Researcher: A phenylalanine sits in a helix just past a run of acidic residues in our target, a response regulator receiver domain-containing protein from Flavobacterium.

The target's sequence is: MITNAHQLTPAPQNLPVQKTCFFIDDDEDDRDFFCAAIQEIDPTIKCVFATDGIDAMSQLHAGEWVPDYIFVDMNMPLMDGKQCLVEIKKIQRLQNVPTYLYSTSSNPKLVAEILDMGATDFLIKPTSMVALEHLLKEIVV

The starting nanobody, numbered sequentially rather than by an antibody scheme, is: DVQLQASGGGSVQAGGSLRLSCVASQNLSTFNLLGWYRQVPGSQRERVALIGKKRSMYAGSVEGRFTISRDNAKNSIYLQMNNLKPEDSAVYYCRADKRGPYWGQGTQVTVSS

Modeller: Every structure and binding outcome here is a prediction from modelled complexes, not a measurement. The start has no reliable pose on the target. Each trial changes the parent, meaning the best design so far.

Researcher: Is N32->L + L33->W, in the binder's CDR1, likely to gain or lose affinity?

Modeller: Likely to lose it. Both side chains become more hydrophobic, but neither parent nor variant docks convincingly, so contacts cannot explain the loss. The start remains the parent.

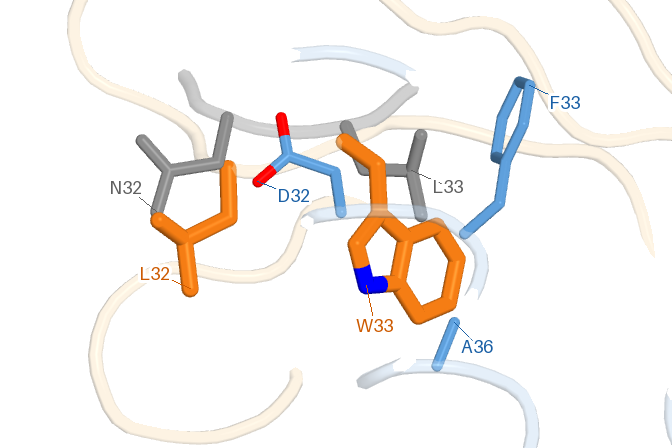
N32->L + L33->W beside target D32, F33 and A36, with old side chains gray, new ones orange and target residues blue. Here and below, any dashes link polar atoms that lie close in one sampled model; some don't hold up in repeat predictions, and the text doesn't count them.

Researcher: I only have budget for variants that improve binding. Does K53->Y + S56->F in CDR2 qualify?

Modeller: It doesn't; predicted binding goes down. Two aromatic rings replace a positive charge and a small polar group, yet the pose stays uncertain and the cause with it. Neither is kept.

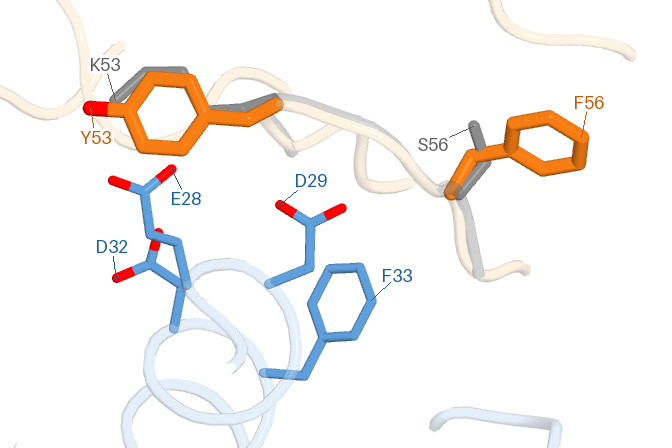
K53->Y + S56->F with target E28, D29, D32 and F33.

Researcher: How would you characterise R55->Y + S56->A, also in CDR2?

Modeller: Greatly improved binding is predicted, and a credible pose appears. Binder Y55 lies against target D29 and F33, hydrogen-bonds to D30 and makes a backbone hydrogen bond with D29. Binder A56 only grazes F33. Tyrosine plausibly suits this spot by offering a ring for packing and a hydroxyl for an acid, though the two changes are not separated here. This becomes the parent.

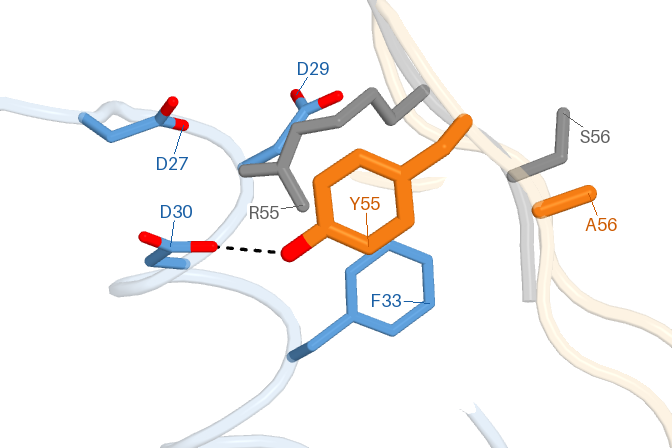
R55->Y + S56->A with target D27, D29, D30 and F33.

Researcher: Stronger or weaker for N32->K + Y55->R?

Modeller: Weaker, in the prediction. Binder K32 keeps the asparagine's packing on target D32 and adds a salt bridge. R55 forms salt bridges with target D27 and D30 and still meets F33, but no longer packs on D29. Elsewhere, binder K54 loses its bridge to D27, L50 leaves F33, and framework R47 leaves E40. The new charge pairs seem not to repay those losses, so the parent stays.

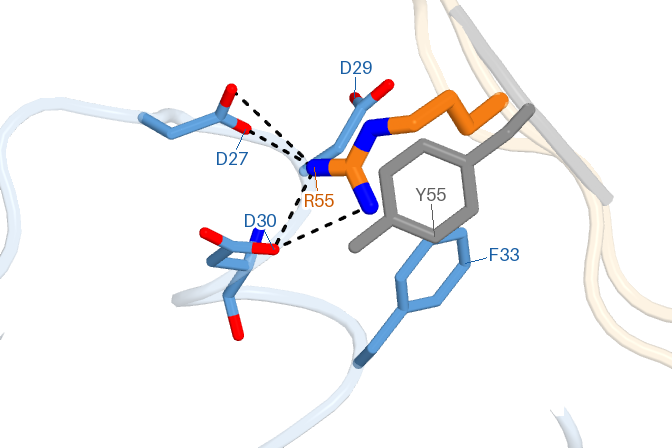
Y55->R with target D27, D29, D30 and F33.

Researcher: Which way does binding move with D97->E in CDR3?

Modeller: Upward: modelled binding improves, and E97 is carried forward. The side chain gains one carbon and keeps its charge. Neither version touches the target consistently, so the contacts leave this gain unexplained.

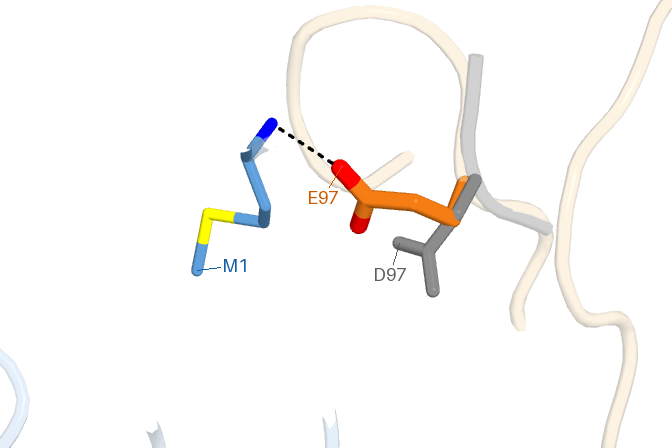
D97->E with target M1.

Researcher: Would N32->W + Y58->F gain or lose affinity?

Modeller: It is likely to lose a great deal, and is dropped. In the parent, binder N32 rests on target D32, while Y58 in CDR2 brushes M129. The variant has no dependable pose. A bulky ring beside an acid or the missing hydroxyl could be responsible.

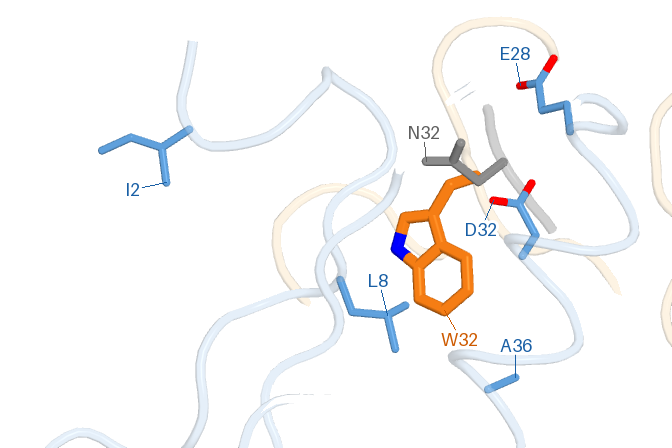
N32->W with target residues including E28, D32 and A36.

Researcher: Does L33->F + L50->Q make the budget?

Modeller: No; predicted binding falls sharply and the pose becomes unreliable. Binder L33 packs against target D32 and F33, and L50 in CDR2 against that same ring. Enlarging one leucine and making the other polar may spoil a close hydrophobic fit. Both leucines stay.

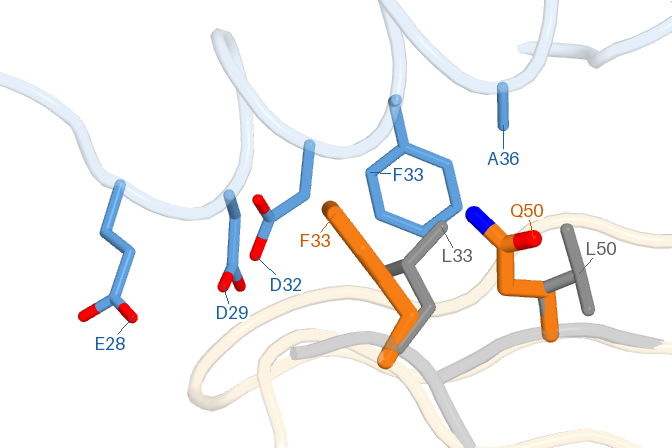
L33->F + L50->Q laid onto the parent's pose, with target residues including D32, F33 and A36.

Researcher: What is the outcome of N32->H + M57->I?

Modeller: Severely impaired binding is predicted, with no trustworthy pose, so the parent stands. Binder N32 contacts target D32, and M57 in CDR2 spans F33, T127, S128 and M129. Branched isoleucine may be unable to follow the flexible methionine's path, but the histidine could also be at fault.

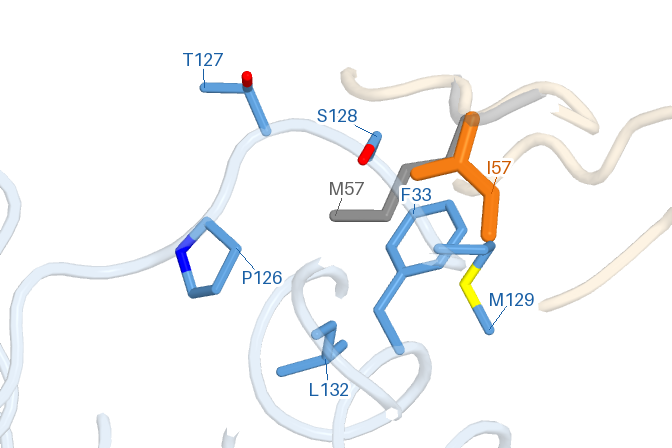
M57->I laid onto the parent's pose, with target residues including F33, T127, S128 and M129.

Researcher: Is N32->K + R99->D stronger or weaker?

Modeller: Predicted stronger, and it becomes the parent. Binder K32 packs on target D32 as asparagine does, this time without a salt bridge. Position 99 in CDR3 has no lasting contact before or after. Lysine is reasonable beside an acid, but the contacts do not reveal which change helps.

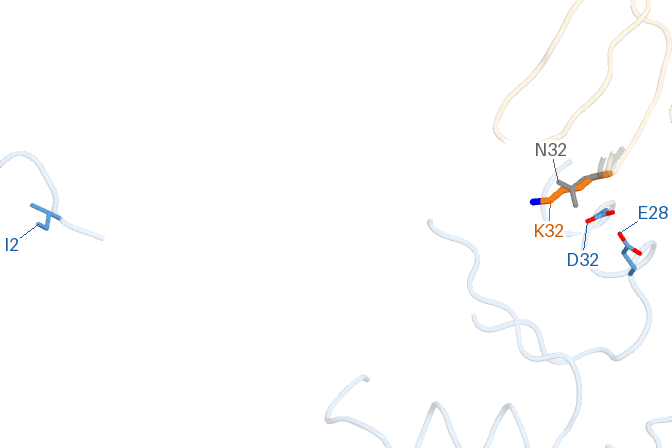
N32->K with target I2, E28 and D32.

Researcher: What direction does Y55->R + D99->R take?

Modeller: Steeply downward in the model, so both are discarded. Binder R99 makes no stable contact. R55 again trades the tyrosine's packing on target D29 for salt bridges to D27 and D30, and binder K32 gains one to D32. Again the binder loses K54's bridge to D27, L50's packing on F33 and R47's on E40. The repeat suggests that arginine competes with K54 and unsettles its neighbours.

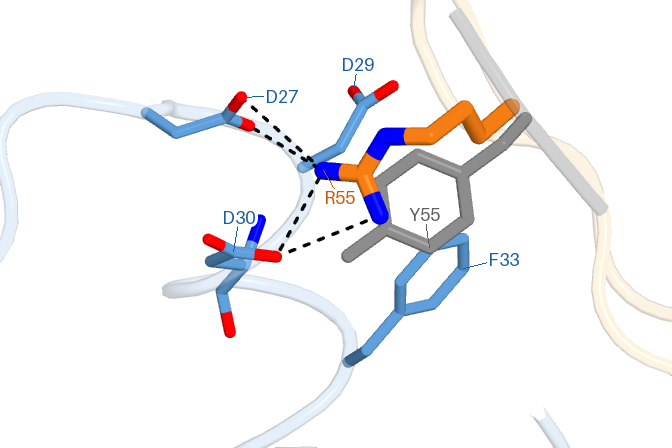
Y55->R with target D27, D29, D30 and F33.

Researcher: Is G52->R in CDR2 likely to gain affinity or lose it?

Modeller: Likely to lose heavily. Binder G52 lightly touches target D29 and F33, and with arginine there is no convincing pose. Despite the nearby acids, there is probably no room for a long side chain, or the loop needs glycine's flexibility. Glycine stays.

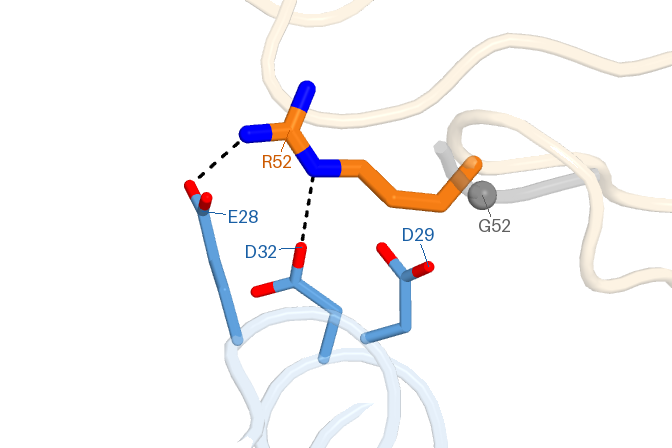
G52->R with target E28, D29 and D32.

Researcher: Does L28->I in CDR1 qualify as an improvement?

Modeller: It doesn't; predicted binding is about flat. Neither of these similar side chains engages the target steadily, which fits the indifference. The parent keeps leucine.

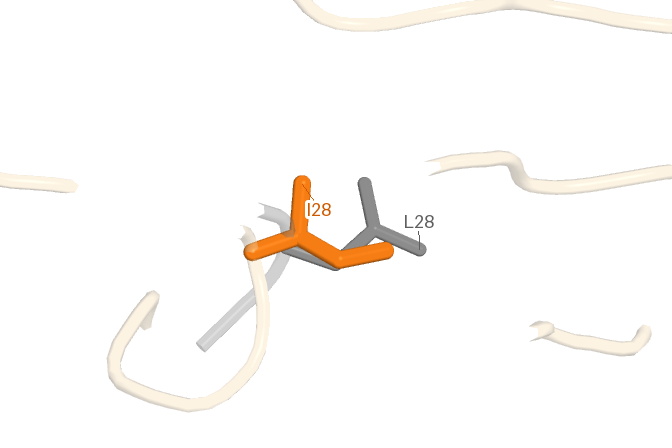
L28->I, with no target residue close enough to draw.

Researcher: Characterise K53->H + M57->L for me.

Modeller: Modelled binding is badly impaired, and the parent is unchanged. Binder H53 keeps the backbone hydrogen bond with target D29 but loses the lysine's packing and salt bridge with E28. Histidine is shorter and mostly neutral, which would account for that. L57 keeps the methionine's contacts except for target L132. Either loss could contribute.

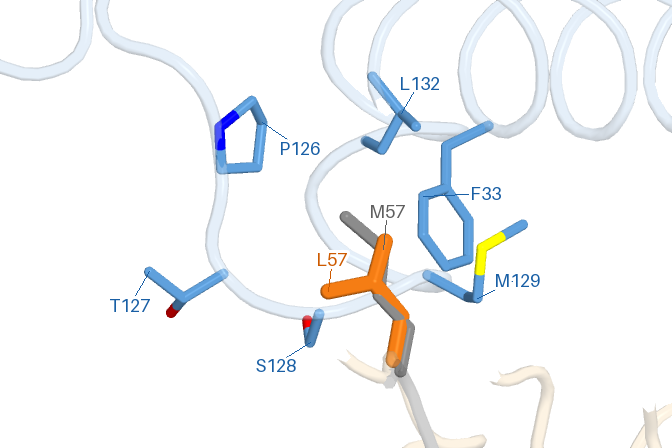
M57->L with target F33, T127, S128, M129 and L132.

Researcher: Stronger or weaker with K32->H + L33->Q?

Modeller: Weaker, by prediction, and not adopted. Binder H32 only skims target E28 and D32, where lysine packs on D32. Q33 gains a backbone hydrogen bond with D32, a hydrogen bond to Q39 and packing on A36, but gives up the leucine's contact with F33. Binder M57 also slips off S128. The polar gains apparently fail to replace the lost packing.

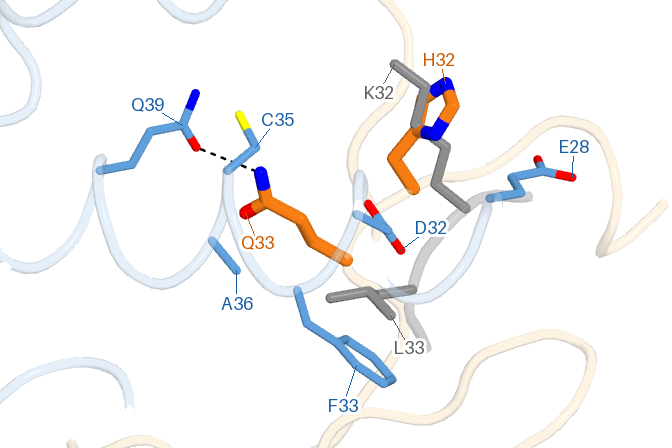
K32->H + L33->Q with target residues including D32, F33, A36 and Q39.

Researcher: Which way does S29->N + T30->I + Y58->E move binding?

Modeller: Upward in the prediction, making this the parent. Binder positions 29 and 30 in CDR1 have no persistent contact either way. Where Y58 grazes target S128 and M129, E58 forms a backbone-to-backbone hydrogen bond with M129. Meanwhile binder R47 loses a hydrogen bond to the A36 backbone, and M57 loses L132. The loop may settle differently, but no single change can be credited.

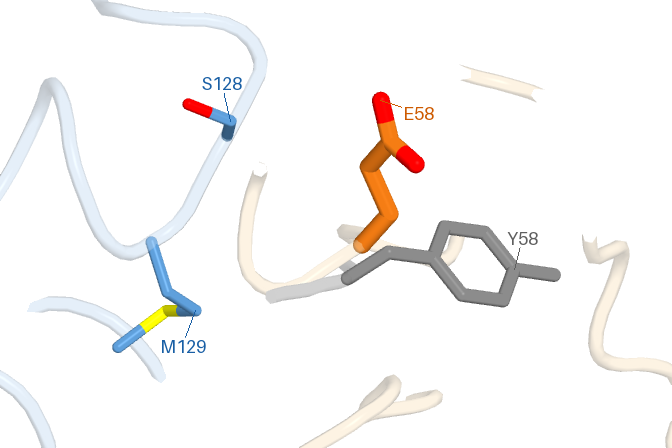
Y58->E with target S128 and M129.

Researcher: And is K54->E + Y55->D likely to gain or lose affinity?

Modeller: A large loss is likely, so the parent holds. Both binder positions keep their backbone hydrogen bonds with target D29, but E54 forfeits the salt bridge to D27. D55 loses the tyrosine's packing and its bond to D30, and puts negative charge near D27, D29 and D30. Binder L50 also comes off F33. Repulsion and lost packing are the probable causes.

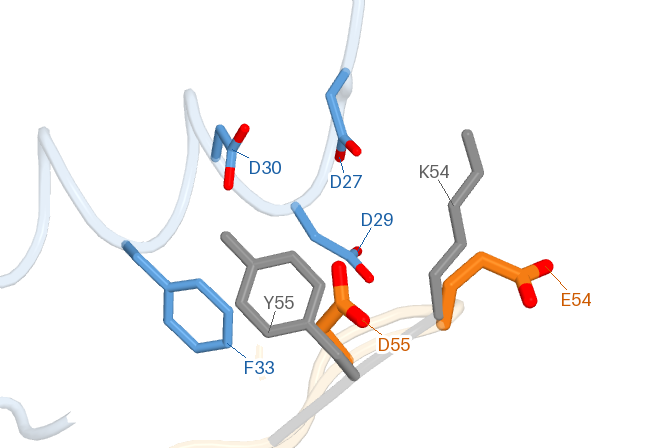
K54->E + Y55->D with target D27, D29, D30 and F33.

Researcher: Which design comes out best overall?

Modeller: The one carrying S29->N + T30->I + N32->K + R55->Y + S56->A + Y58->E + D97->E + R99->D. It has a confidently modelled interface and is predicted to bind far better than the start.

Its sequence is: DVQLQASGGGSVQAGGSLRLSCVASQNLNIFKLLGWYRQVPGSQRERVALIGKKYAMEAGSVEGRFTISRDNAKNSIYLQMNNLKPEDSAVYYCRAEKDGPYWGQGTQVTVSS

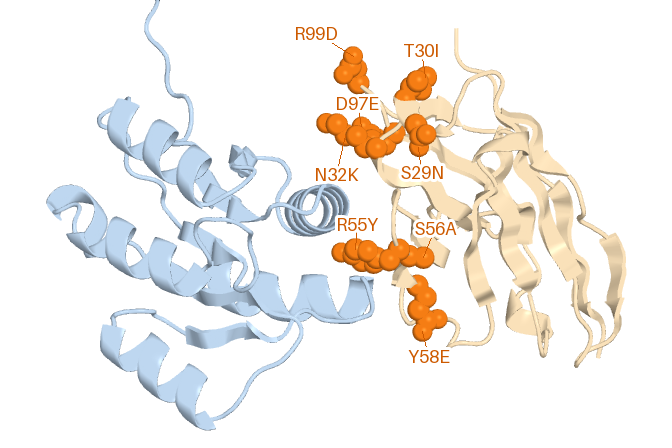
The whole final complex, target pale blue and binder pale orange, with side chains that differ from the start as orange spheres.

Researcher: What does this target want from a binder?

Modeller: The predictions favor hydrophobic packing around target F33, supplied by binder L33, L50, Y55 and M57, with the methionine extending to target T127, S128 and M129. Along the acidic stretch, they favor lysines at binder 53 and 54, pairing with target E28 and D27, and tyrosine at 55, bonding to D30. All three make backbone hydrogen bonds with D29. At the edges, binder K32 rests on target D32, R47 packs on M129 and pairs with E133, and E58 bonds to M129 through its backbone.

They disfavor bulk at binder 52 and, judging from paired changes, acids at 54 and 55, arginine at 55, and polar replacements for the leucines on target F33. On this acidic surface, extra salt bridges do not appear to be worth losing that packing.